# Changes to a nanobody against a PemK/MazF family toxin

The target is a type II toxin-antitoxin system PemK/MazF family toxin from Actinomycetota.

Target sequence: MPANRRGDCLERRGDRRHDRRGALVTPAQGDIWWAEAEDRRRPVLVVTRDEAVPVLGRILVAPVTRTVRGIPTEMPLDAADGLPQPCAASFDNLQPIRKSFLTDRLGSIRHRRYEICAALEALADC

Starting nanobody, numbered sequentially along the chain: QVQLVESGGGSVQAGGSLRLSCAASGYTDNIVLMGWFRQAPGKEREGVAALFPLIGKTYYADSVKGRFTVSLDNAKNTVYLQMNSLKPEDTALYYCAAKVAPPFGDPDAWGKRYWGQGTQVTVSA

In silico complex, binder last:
Amino acid sequence: MPANRRGDCLERRGDRRHDRRGALVTPAQGDIWWAEAEDRRRPVLVVTRDEAVPVLGRILVAPVTRTVRGIPTEMPLDAADGLPQPCAASFDNLQPIRKSFLTDRLGSIRHRRYEICAALEALADC
Amino acid sequence: QVQLVESGGGSVQAGGSLRLSCAASGYTDNIVLMGWFRQAPGKEREGVAALFPLIGKTYYADSVKGRFTVSLDNAKNTVYLQMNSLKPEDTALYYCAAKVAPPFGDPDAWGKRYWGQGTQVTVSA
């Protein structure tokens, strides 16, 4: 089993694959998922709007980190959002990823969608 | 790394239109945000319009809403700024900017922002 990483906001063991749940679950804006590439796992927040997710090969995500700076381009997250400790989705670190990188759905902050919009607006700096 | 080349600047009378272009080359697959900034003499650089290519979301400064439109041609990696109903206050050096995602494995990394050389827009009364 893969080692649990102390710096991650999720201290869970195991390699979770999309096929345990993924055949029936389409990623949606506001979802928090494990994303896996090149033997690295990170929780990510899905930013791409629902209408675009099924038709795109790559979607936009904000990686989740324990480094919380308290700036407008972050969304703070905690246990109510499906994470075992305080952390933040970092919009300064937005990533285009393949949908196949998403392995396990951890939770959703869809009720906080306006905060996603605010973080994007802050990053655009208009 | 990413290189940005602006074009389409020039002089126009108030009420006229111009279309700016910004062609991106290099490692363009990881561009997550493209946009336009401007700087008038004696003023700080300000954001004008921005577009997130993968989600199509656009943002505009209040001063240009309804007059300017940002758009993207993905096949050419080129962002455009259509500027209509130009005013003397729009006179500035216009810069294209792109924010590029860092490698996935470092969640604390910051995306890098790249800038073009700028193209001058001058609007006469």

All structures here, and all judgments of whether a change helps, harms or preserves binding, are computed rather than measured.

## D29→S and P103→V

When D29→S and P103→V enter the starting sequence, predicted binding is greatly weakened. In the binder, D29 of CDR1 makes a backbone hydrogen bond to target R58, while P103 of CDR3 only grazes target Q95. The variant cannot be placed reliably, so the cause is unclear, though losing the proline may loosen CDR3.

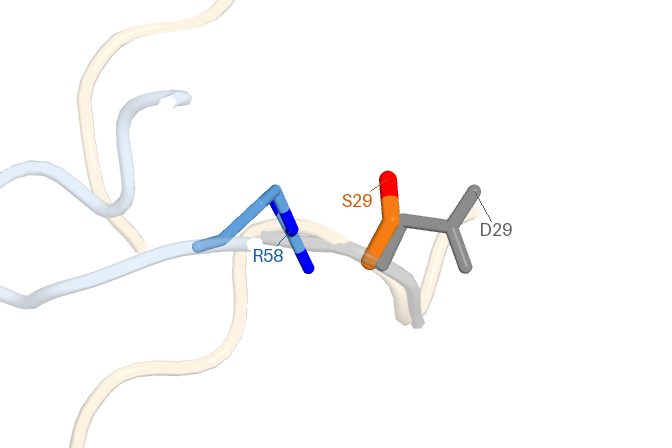
D29→S on the earlier pose beside target R58, with the old side chain gray, the new one orange and target residues blue. In every panel, a dashed line is a polar contact in that particular model; the text goes by what most predictions agree on, which may be fewer bonds.

## P103→S and P107→G

With P103→S and P107→G in place, modelled binding is far weaker than for the parent sequence. Binder P107 normally rests against target R42 and hydrogen-bonds through its backbone to target N93. No dependable pose emerges, perhaps because removing two prolines leaves the loop too flexible.

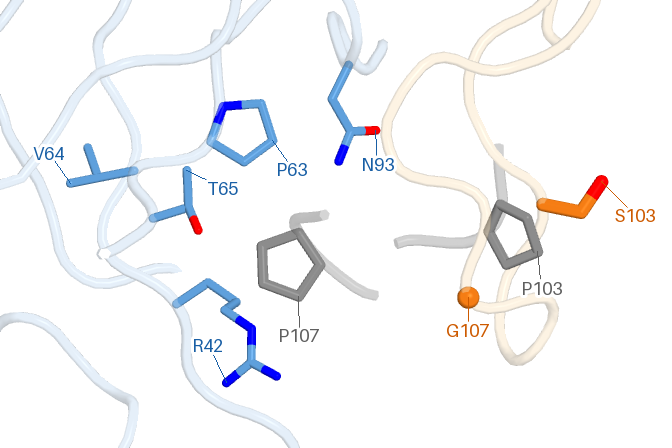
P107→G and P103→S on the earlier pose, with target R42, T65 and N93.

## A50→P and F104→V

The binder is modified by A50→P and F104→V, and its predicted affinity falls sharply. The parent's F104 ring lies against target A35, A37, R42, Q95 and I97. The variant's placement is uncertain, but valine probably cannot span that patch, and proline could distort the binder strand that meets target A124.

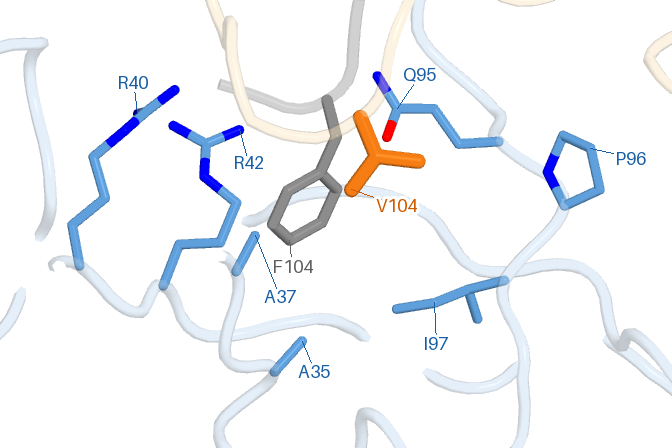
F104→V among target A35, A37, R42, Q95 and I97.

## G56→D and W110→R

For G56→D and W110→R, computed binding goes up, and both join the parent sequence. Binder position 56 has no stable target contact before or after. W110 lay against target R69 and D92, whereas arginine brings a like charge close to R69, and binder P107 loses its packing against target R42. These contacts do not explain the gain.

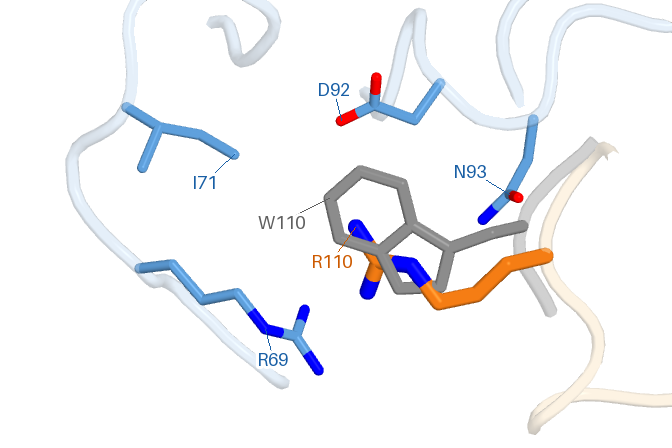
W110→R near target R69, D92 and N93.

## I55→V and R113→K

I55→V with R113→K appears to impair predicted binding. In CDR2, the shorter valine keeps target T48 and L60 and picks up V47, but no longer reaches L120. Lysine gives up a faint contact with target L123. A new salt bridge from binder D56 to target R49 seems insufficient compensation.

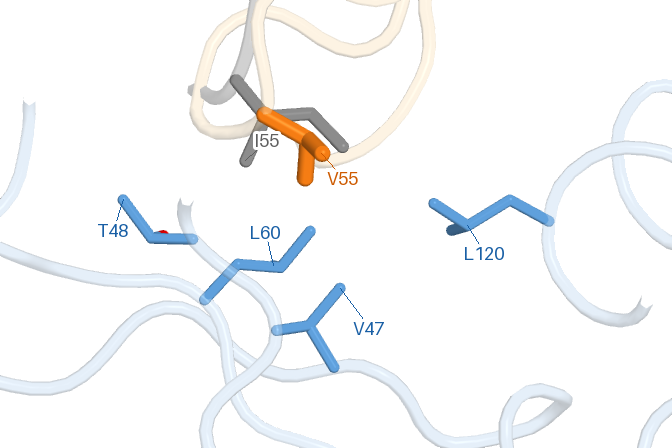
I55→V with target V47, T48, L60 and L120.

## I55→S and Y59→L

When I55→S and Y59→L are introduced, modelled binding is much weaker. The parent's I55 and Y59 both meet target L120, and the tyrosine also covers target E121, A124 and C126. There is no trustworthy pose, but a small polar serine seems ill suited to the leucines that I55 touches.

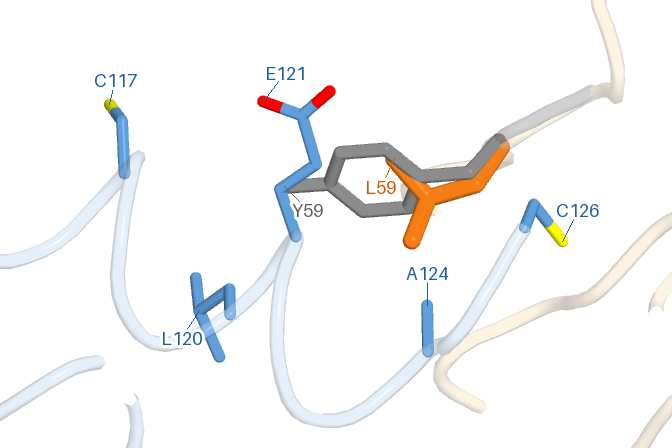
Y59→L on the earlier pose, beside target L120, E121, A124 and C126.

## F52→D, P102→S and R113→K

With F52→D, P102→S and R113→K in place, expected binding is far below that of the parent sequence. Binder F52 sits among target L94, L120, L123 and A124, P102 meets target N93 and Q95, and R113 is peripheral. The variant finds no convincing pose. Burying a carboxylate among leucines is a likely cost, though it is not tested alone.

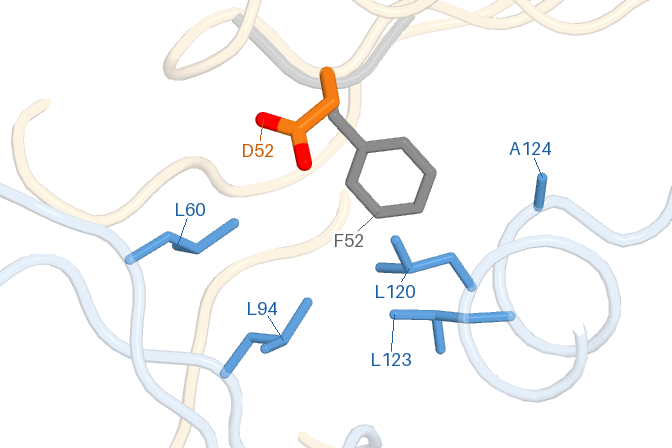
F52→D on the earlier pose, among target L94, L120, L123 and A124.

## V32→G and L54→F

The binder takes V32→G and L54→F, and its predicted affinity drops steeply. V32 fitted against target L60, L94 and P96, a surface glycine only brushes. F54 keeps target P96, trades L60 for R58 and adds a backbone hydrogen bond to T48. Binder I55 also loses target L120, so thinner hydrophobic packing is a plausible cause.

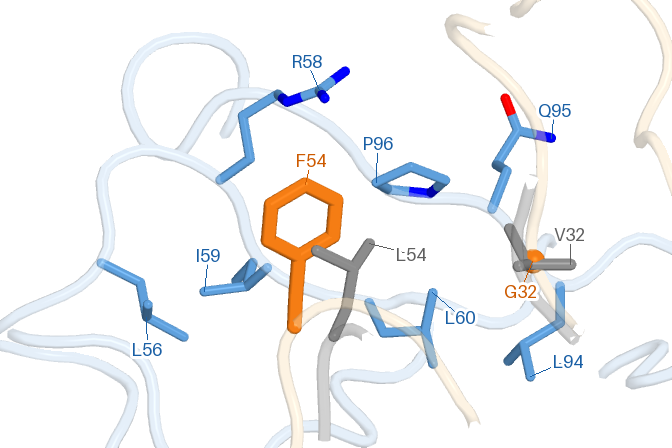
L54→F and V32→G with target R58, L60, L94 and P96.

## L54→R and F104→M

For L54→R and F104→M, computed binding goes down a long way. No reliable complex results, so any reason is inferred from the parent. Arginine would bring charge to target L60 and P96, while methionine would replace the flat ring against target A35, A37 and R42 with a flexible chain.

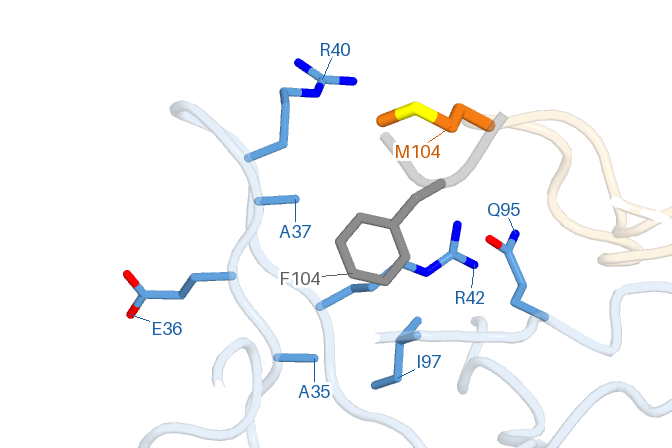
F104→M on the earlier pose, with target A35, A37, R42 and Q95.

## K99→R and R110→G

K99→R with R110→G appears to improve predicted binding, and both are carried forward. Binder K99 lay against target D92 and L123; arginine keeps L123 and hydrogen-bonds to the D92 backbone. G110 removes the like charge beside target R69 and makes a backbone hydrogen bond to target N93.

Binder P107 engages target R42 and N93 again, and F104 reaches target R40, although V32 loses target L94 and P96. The pair may seat CDR3 better.

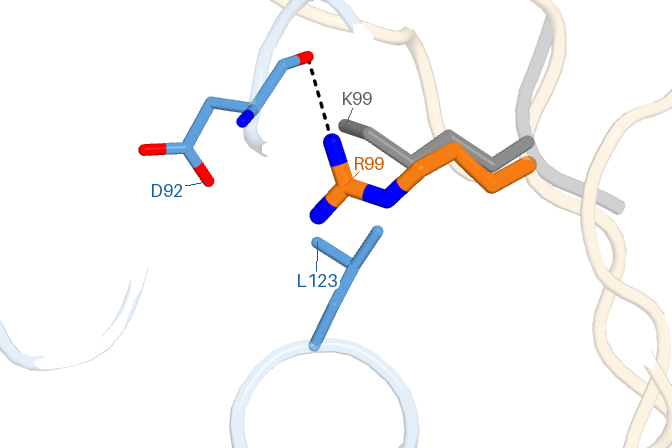
K99→R with target D92 and L123.

## P102→Y and G105→W

When P102→Y and G105→W enter the new parent sequence, predicted binding is greatly weakened. Tyrosine loses the proline's packing against target N93. Where glycine made only glancing contacts, tryptophan occupies target A35, A37 and R42. It may compete with binder F104, which loses target A37, R40 and a backbone hydrogen bond to R42.

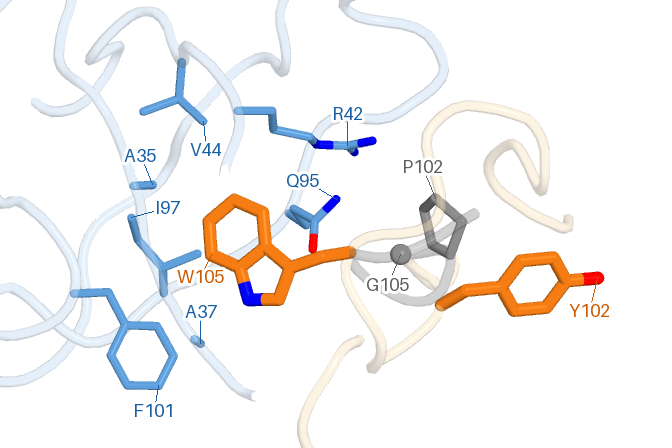
G105→W and P102→Y with target A35, A37, R42 and Q95.

## G105→P and D106→V

With G105→P and D106→V in place, modelled binding is about the same, and the parent sequence is retained. Both old residues only skimmed the target; P105 now leans on target R40, while V106 stays marginal. Binder D108 gains a salt bridge to target R42 as F104 loses its backbone hydrogen bond there, so gains and losses may cancel.

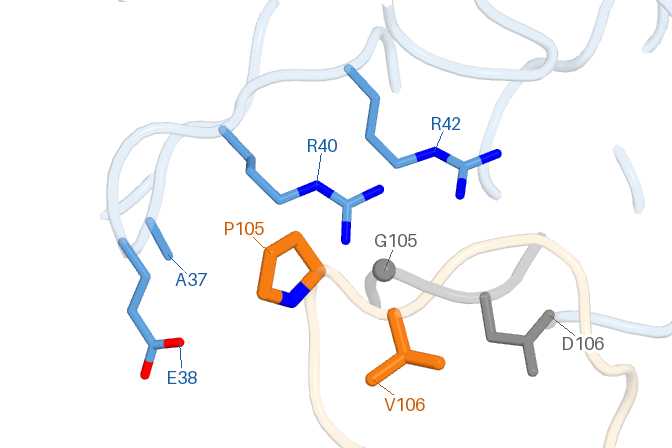
G105→P and D106→V near target E38, R40 and R42.

## A50→M, F52→R and P102→L

The binder is altered by A50→M, F52→R and P102→L, and its expected affinity falls heavily. Its position on the target is unresolved. Methionine may crowd target A124, arginine would put charge into the leucine-rich patch under binder F52, and leucine could reshape the loop beside target N93.

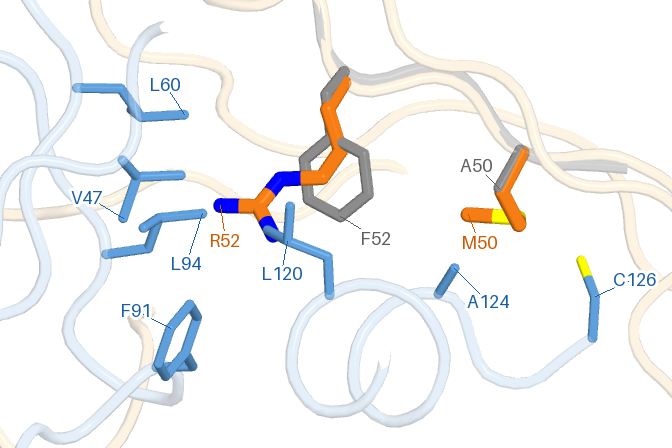
F52→R and A50→M on the earlier pose, with target L60, L94, L120 and A124.

## P103→N, D106→S and A109→I

For P103→N, D106→S and A109→I, computed binding stays put, and none is kept. Binder positions 103 and 106 remain at the fringe. Isoleucine turns a light touch on target N93 into packing, but binder P102 loses that same partner, which may offset the gain.

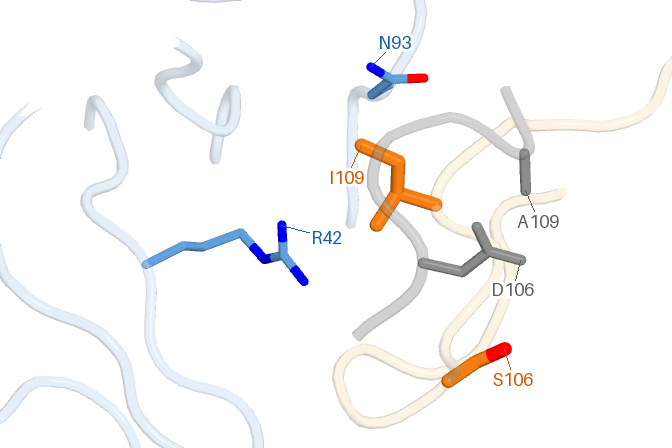
A109→I and D106→S with target R42 and N93, the old binder overlaid on the new pose.

## D29→E and G105→P

D29→E with G105→P appears to impair predicted binding severely. E29 keeps the backbone hydrogen bond to target R58. This time P105 settles against target V44, P63, Q95 and I97 and bonds through its backbone to target R42, which binder F104 loses. Since the same proline was tolerated alongside D106→V, the fault may lie with the glutamate or with this different loop arrangement.

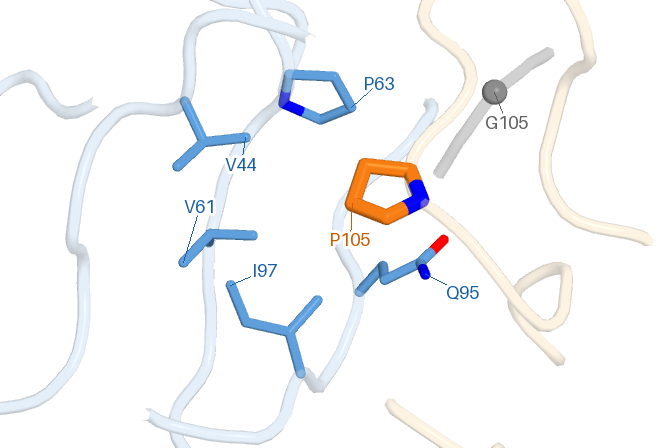
G105→P with target V44, P63, Q95 and I97, the old binder overlaid on the new pose.

## M34→Y, L54→I and Y59→I

When M34→Y, L54→I and Y59→I are introduced, predicted binding improves, and all three are kept. The parent's L54 packed only against target P96, and isoleucine adds L60. I59 retains target E121 and C126 but releases A124 and L120, the latter now met by binder K57. Binder position 34 has no persistent target contact either way. Repacking of CDR2 may explain the gain, but no single change can be credited.

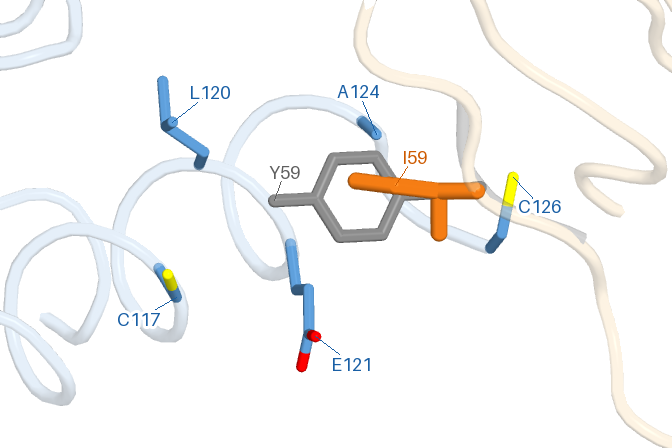
Y59→I with target L120, E121, A124 and C126.

## What the predictions favor

The best design carries M34→Y, L54→I, G56→D, Y59→I, K99→R and W110→G, and is predicted to bind far better than the starting nanobody.

Final sequence: QVQLVESGGGSVQAGGSLRLSCAASGYTDNIVLYGWFRQAPGKEREGVAALFPIIDKTIYADSVKGRFTVSLDNAKNTVYLQMNSLKPEDTALYYCAARVAPPFGDPDAGGKRYWGQGTQVTVSA

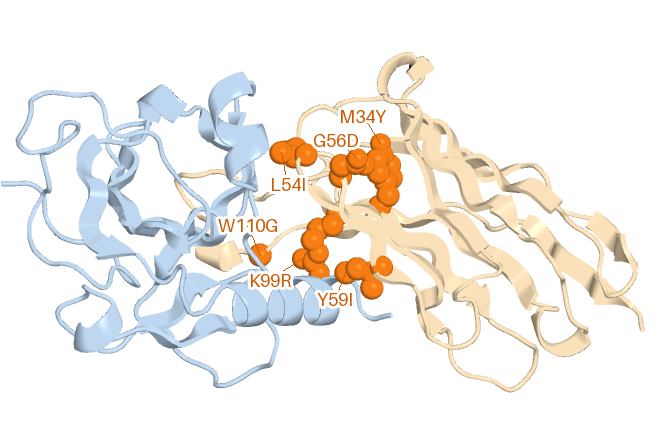
The final complex, with the target pale blue, the binder pale orange and side chains that differ from the start as orange spheres.

The predictions favor hydrophobic cover over target L60, L94, P96 and the helix around L120. The binder supplies it with V32, L33, a small A50, aromatic F52 and isoleucines at 54, 55 and 59. In CDR3, they favor arginine at 99 beside target L123, prolines at 102 and 107, and a phenylalanine at 104 over target A35, A37 and R42. Binder glycines 105, 110 and 111 make backbone hydrogen bonds to target R40, N93 and D92, respectively, as binder D29 does to target R58.

Because the changes always came in groups, the warnings are inferences: avoid charge at binder positions 52 and 54, smaller side chains at 32 and 55, loss of the ring at 104, and bulk at 105 that competes with it.